Biochemist: The target is an ArsR family transcriptional regulator from Myxococcota: MVKSSSVATARKGTAAPRTTTKATKAAPTGEKPTCRHDDAPARRGSVGTLALARAAALFRACGDPERLRLLERLSQGEFCVSELAAESGEGLSTVSQRLRLLRTEGLVSRRREGKHIYYALSDQHVADLIQSALEHALEPRSHAHTGEEDE

The starting nanobody, numbered sequentially, is: QVQLQESGGGLVQPGGSLRLSCAASGFTFGLYWMSWVRQAPGEGREWVSDINGLDGWTFYADSVKGRFTIARDNVKNTLYLLMDSLKSDDTAVYYCARTYVGPGSKKRSVSHWGQGTQVTVSS

Predicted structure:
């Protein structure tokens, strides 16, 4: 059955005020603005150096069109190597080597079912990453330029 | 702004048929799995069916298998649920959902929900 945990997507901070922040809005006139420059805060962040290094490695693994093609295909479901190779027209060993690299970097997982080994995107976070990147790449470019021809 | 708007619900007699539609906008429809999920009064949400973005791969809950058909039209950006042989147990609000379907089809996560359309099966 559907697990209700998945329906609790992050509240889209839809209408979250951007700012500056704070709860207060109507400051008295003439007050100097709240400024972060007066205080040298500790580094802000919820992740350490190791997590940043892992994320960087993950992005480097995505930085190849042929590997992205595999990741895009795997966003559609699970596939075995022979299916992926047949669709791309490339050899089994070439596709296997790409899948191995992607699996090493945590982008792809492998599951055995019967005689078959299926590959898939590792989890929802990876799927969101790949789908967001593809959505962005598919956006029309015309909003930043009012000329008539965009590619 | 992802938008999912269901339509086609209504009152139908047992044994009848109904077609639900969900108009999708604000995203590249064919990149995503889509699902139907239903909720009967006083009950939790029950997954009904999924369809993947491009291949027409479908999955169905046992309770609807053989009676319901999920389909999508990627040109019109529309998801469908064709419901045949309806029973009183099918009475629920039906939601269109943009989803992630995990390995082995064991886990589903919804990124966006529609508003729902009521289906009522009674004589």
């Amino acid at each position: 059955m559907v697990k209700s945990s998945s329906v609790a997507t992050a509240r889209k901070g839809t209408a979250a005020p951007r700012t500056t922040t704070k709860a207060t809005k109507a400051a008295p006139t003439g007050e100097k603005p709240t400024c972060r420059h007066d205080d040298a805060p500790a580094r802000r962040g919820s992740v350490g150096t190791l997590a940043l290094a892992r994320a960087a490695a993950l992005f480097r693994a995505c930085g190849d069109p042929e590997r992205l093609r595999l990741l895009e295909r795997l966003s559609q479901g699970e596939f075995c190597v022979s299916e992926l190779a047949a669709e791309s027209g490339e050899g089994l060993s070439t596709v296997s080597q790409r899948l191995r690299l992607l699996r090493t970097e945590g982008l792809v997982s492998r599951r055995r079912e019967g005689k078959h080994i299926y590959y898939a995107l590792s989890d929802q976070h990876v799927a969101d990453l790949i789908q967001s990147a593809l959505e962005h790449a598919l956006e029309p470019r015309s909003h930043a330029h009012t000329g008539e021809e965009d590619e | 702004q992802v938008q999912l708007q269901e339509s086609g619900g209504g009152l139908v007699q047992p044994g009848g048929s109904l077609r639900l539609s969900c108009a999708a906008s604000g995203f590249t429809f064919g990149l995503y799995w889509m699902s139907w999920v239903r909720q009967a009064p006083g009950e939790g949400r029950e997954w009904v069916s999924d369809i993947n973005g491009l291949d027409g791969w479908t999955f169905y809950a046992d309770s609807v298998k053989g009676r319901f058909t999920i389909a999508r039209d990627n040109v019109k950006n529309t998801l469908y649920l064709l419901m045949d042989s309806l029973k009183s147990d099918d009475t629920a609000v039906y939601y269109c959902a943009r989803t992630y379907v995990g390995p082995g089809s064991k886990k589903r996560s919804v990124s966006h929900w529609g508003q729902g359309t009521q289906v009522t099966v009674s004589s």

Structural biologist: Every structure and outcome here comes from prediction, with nothing measured.

Biochemist: What does G53->R do in the nanobody's CDR2?

Structural biologist: The glycine backbone hydrogen-bonds to the target's Q76. Arginine brings a large predicted loss against the starting design, our reference. No reliable binding arrangement emerges, perhaps because a long side chain cannot fit so close to the target.

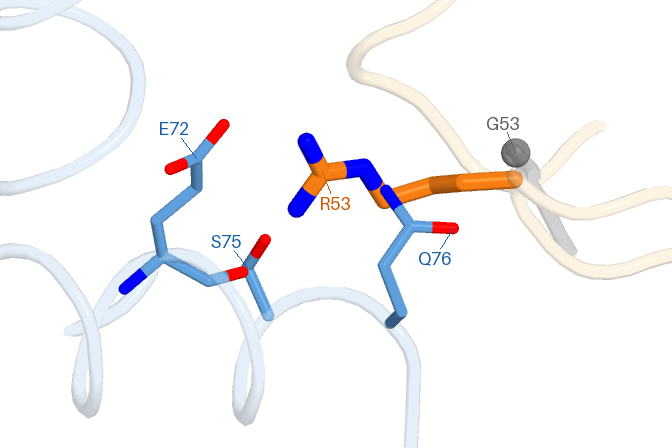
G53->R is overlaid on the reference pose, with the old residue gray, the new orange, and target residues E72, S75 and Q76 blue. Here and below, any dashes link polar atoms that lie close in one sampled model; the discussion ignores those that don't recur across predictions.

Biochemist: And the uncharged G53->L, at that same Q76 contact?

Structural biologist: This candidate comes out far behind in the prediction. Its placement is also uncertain, suggesting that arginine's charge was not the whole problem.

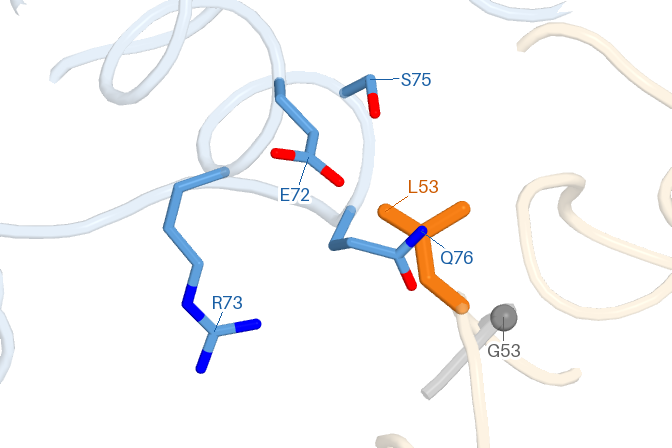
G53->L is superimposed on the reference pose near target residues E72, R73, S75 and Q76.

Biochemist: What about Y100->G in CDR3?

Structural biologist: The tyrosine rests against the target's D123, Q124 and A127. Removing it gives a predicted loss. The complex is no longer well defined, plausibly because glycine leaves that patch uncovered and loosens the loop.

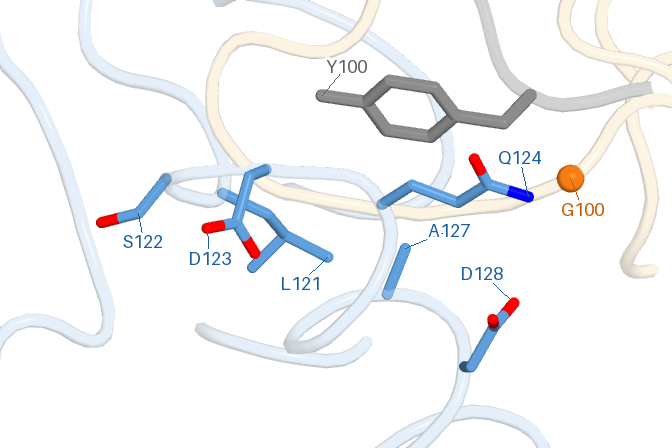
Y100->G appears on the reference pose beside target residues D123, Q124 and A127.

Biochemist: How does L31->T fare in CDR1?

Structural biologist: Leucine lies against the target's L134 and E135, while its backbone hydrogen-bonds to Q131. The predicted loss is large. The new contacts are uncertain, but a shorter, more polar side chain probably covers this helix poorly.

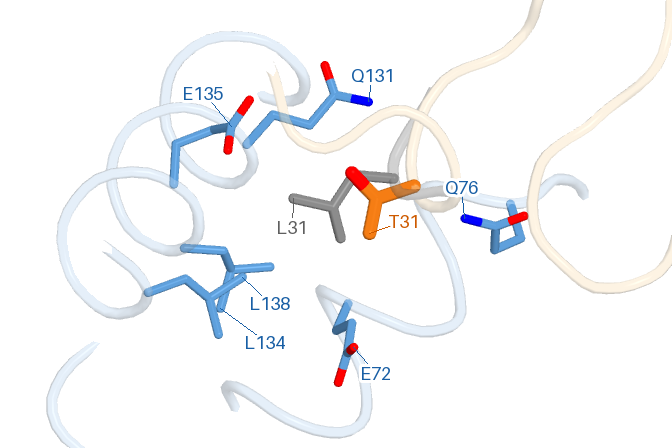
L31->T is laid onto the reference pose near target residues Q131, L134 and E135.

Biochemist: What happens with G53->A?

Structural biologist: That adds just a methyl group where the backbone meets the target's Q76. It falls far behind in the prediction, without a dependable placement. Since arginine, leucine and alanine all lose, the loop probably needs glycine's tiny size or unusual backbone angles.

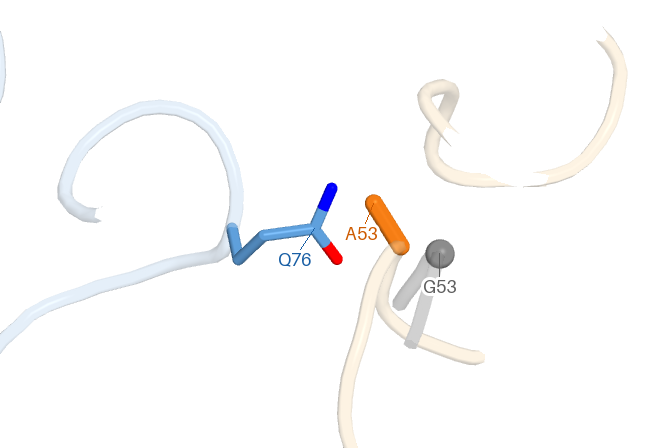
G53->A is shown on the reference pose beside the target's Q76.

Biochemist: Suppose L31->V and Y100->V come together?

Structural biologist: They replace the leucine against the target's L134 and E135 and the tyrosine over its D123, Q124 and A127. The pair produces a large predicted loss and no trustworthy arrangement. Valine may be too short for both patches, though the effects cannot be separated.

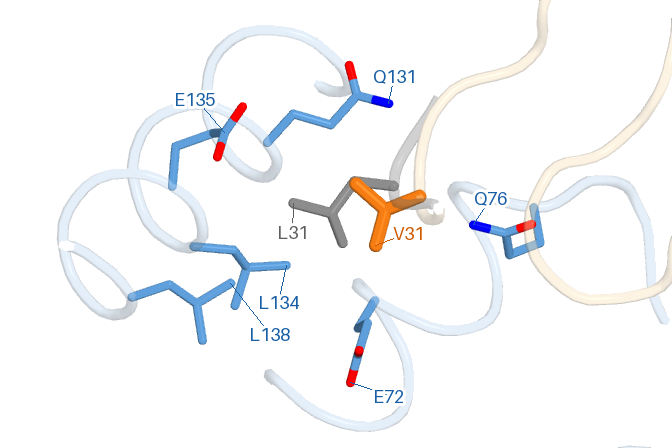
L31->V is overlaid on the reference pose by target residues Q131, L134 and E135.

Biochemist: And W33->S in CDR1?

Structural biologist: Tryptophan presses against the target's Q76. With serine, the candidate lands far behind in the prediction. Its position on the target is unresolved; the broad ring may be needed to cover Q76 or support the neighboring loops.

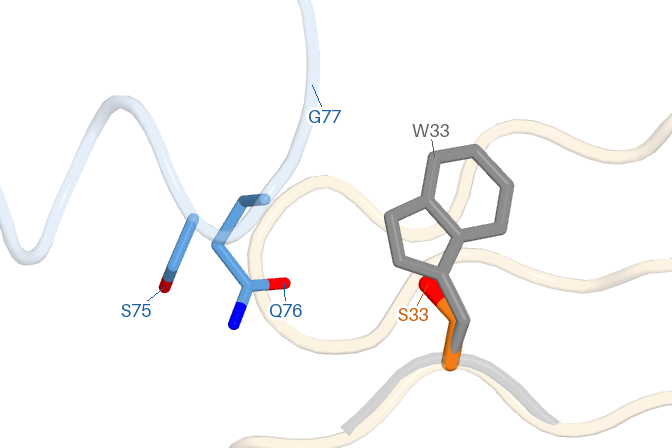
W33->S is placed on the reference pose near target residues S75, Q76 and G77.

Biochemist: What does N52->S do in CDR2?

Structural biologist: Asparagine hydrogen-bonds to the backbone of the target's Q76. A large predicted loss follows. The model cannot place this candidate securely, and although serine also forms hydrogen bonds, it may lack the reach.

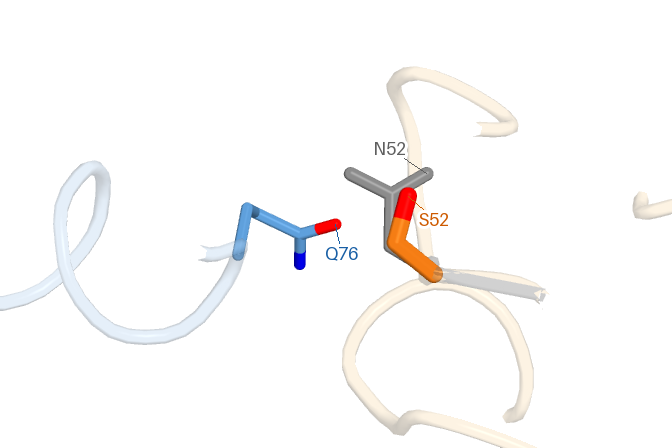
N52->S is superimposed on the reference pose next to the target's Q76.

Biochemist: How about L54->R in the same loop?

Structural biologist: Leucine leans on the target's Q76 and hydrogen-bonds to it through the backbone. Arginine comes out ahead in the prediction, so this candidate becomes the reference. It keeps the backbone bond and adds a salt bridge to the target's E72. The nanobody shifts, and its G30 loses a backbone bond to Q76. The salt bridge seems to outweigh both that cost and the nearby positive charge of the target's R73.

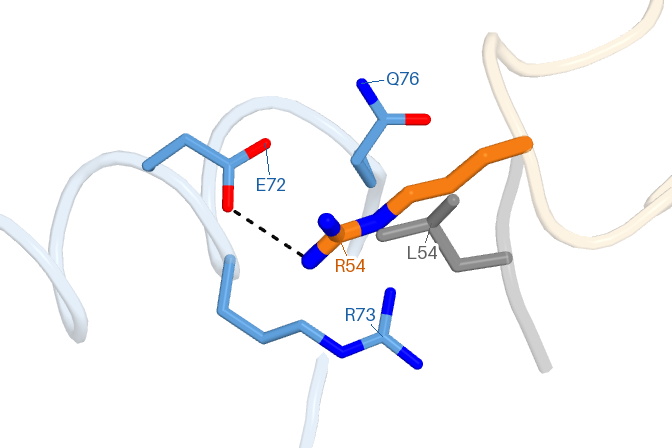
L54->R is shown with target residues E72, R73 and Q76.

Biochemist: With R54 in place, what does T28->R do?

Structural biologist: This CDR1 threonine hydrogen-bonds to the target's E135 through both backbone and side chain, and touches L138. The result is a predicted loss. In a different binding orientation, arginine keeps the backbone bond, lies against E135 and L138, and bonds to the L138 backbone. No salt bridge appears, so losing threonine's hydroxyl bond may go uncompensated.

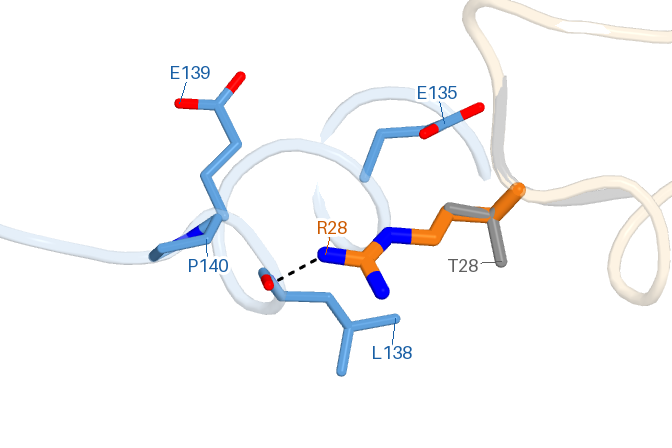
T28->R appears beside target residues E135, L138, E139 and P140.

Biochemist: And Y100->I?

Structural biologist: This replaces the ring over the target's D123, Q124 and A127. The candidate trails far behind in the prediction, with no settled placement. Hydrophobic character alone apparently cannot substitute for tyrosine's flat shape and reach.

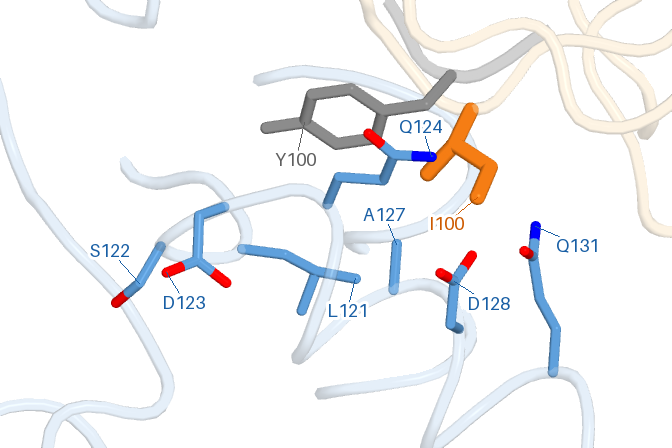
Y100->I is laid onto the reference pose near target residues D123, Q124 and A127.

Biochemist: What about R108->W in CDR3?

Structural biologist: The arginine has no consistent contact with the target. Replacing it causes a large predicted loss. Tryptophan settles against the target's D123 and Q124, and the nanobody moves. Those added contacts do not explain the result, though the bulky ring might disturb the existing fit.

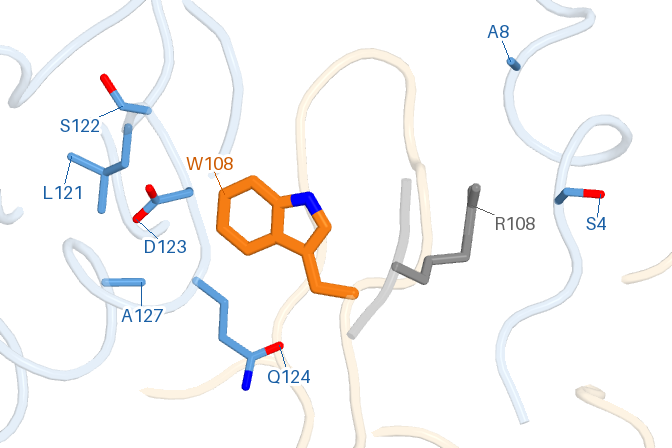
R108->W is shown near target residues including D123, Q124 and A127.

Biochemist: How does Y32->V do in CDR1?

Structural biologist: Tyrosine lies along the target's Q131 and E135 and hydrogen-bonds to E135. Valine comes out far behind in the prediction. Its contacts cannot be assigned reliably, but losing both the ring and the hydroxyl is a likely cause.

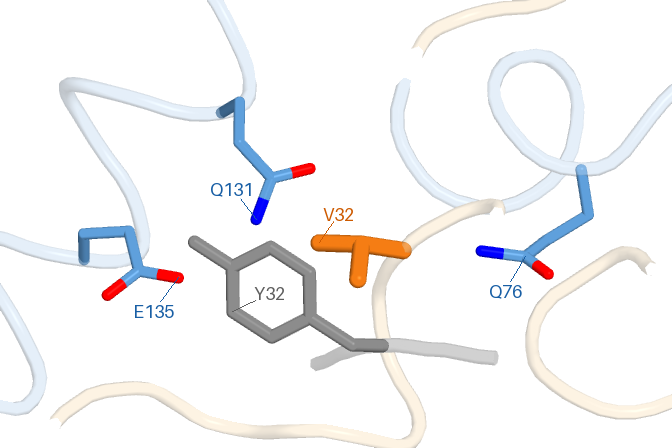
Y32->V appears with target residues Q76, Q131 and E135.

Biochemist: And G30->Y, also in CDR1?

Structural biologist: In the reference, this glycine only grazes the target's Q76. Tyrosine yields a predicted gain and joins R54 in the new reference. It merely brushes the target's Q76 and L138, while the nanobody shifts and its W57 picks up contact with the target's G77. Tyrosine's own contacts explain little, so the benefit may be indirect.

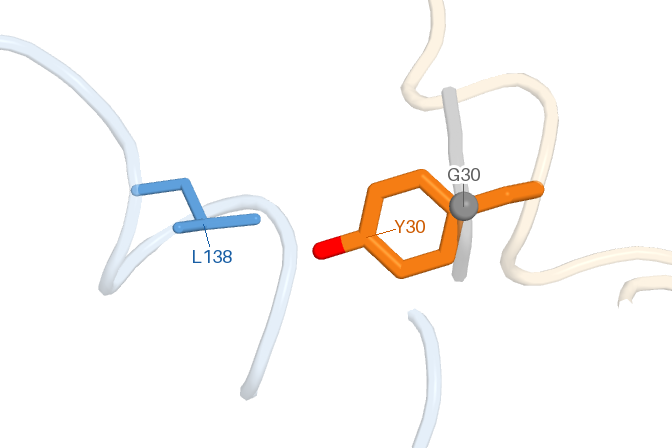
G30->Y is shown beside the target's L138.

Biochemist: What happens with T58->S and G104->E together?

Structural biologist: T58 in CDR2 skims the target's V2, K3 and S4, while G104 in CDR3 makes a backbone hydrogen bond to the target's E78. The pair comes out ahead in the prediction, and both are kept. S58 has no persistent target contact. E104 retains the backbone bond and lies against the target's R111, forming a salt bridge. That charge pairing may help, but neither mutation is tested alone.

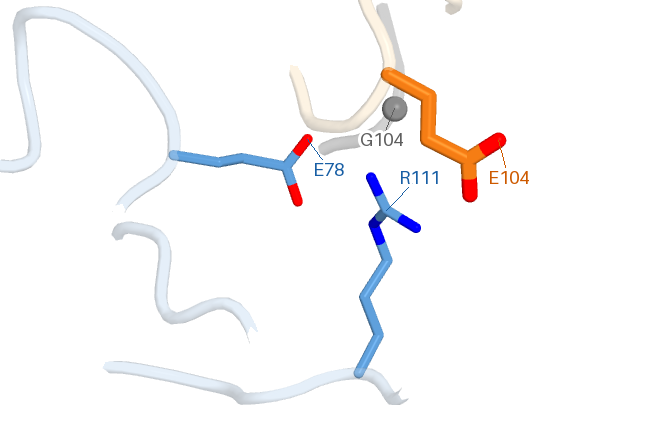
G104->E appears with target residues E78 and R111.

Biochemist: Which candidate is best overall?

Structural biologist: The one carrying G30->Y, L54->R, T58->S and G104->E. It stands far ahead of the start in the prediction, with a confidently modelled interface: QVQLQESGGGLVQPGGSLRLSCAASGFTFYLYWMSWVRQAPGEGREWVSDINGRDGWSFYADSVKGRFTIARDNVKNTLYLLMDSLKSDDTAVYYCARTYVGPESKKRSVSHWGQGTQVTVSS

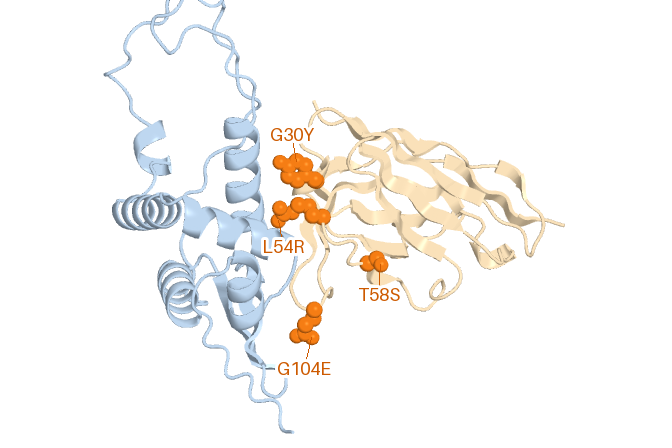
The whole final complex shows the target in pale blue and the nanobody in pale orange, with side chains that differ from the start as orange spheres.

Biochemist: So what does this target want from a binder?

Structural biologist: The predictions favor a close fit around the target's Q76, supplied by the nanobody's broad W33, hydrogen-bonding N52 and tiny G53. Along the target helix bearing Q131, L134, E135 and L138, they favor a binder with T28's hydroxyl, L31's hydrophobic side chain and Y32's ring. The nanobody's Y100 covers the target's D123, Q124 and A127.

They also favor complementary charge, with binder R54 facing target E72. The best candidate pairs its E104 with target R111 and its D55 with target R73, and rests W57 on target F79, though those contributions are not isolated. Tyrosine is preferred to glycine at binder position 30, for unclear reasons.

On the nanobody, the predictions argue against adding a side chain at 53, shrinking 31 or 52, replacing the rings at 32, 33 or 100 with smaller groups, and placing arginine at 28 or tryptophan at 108.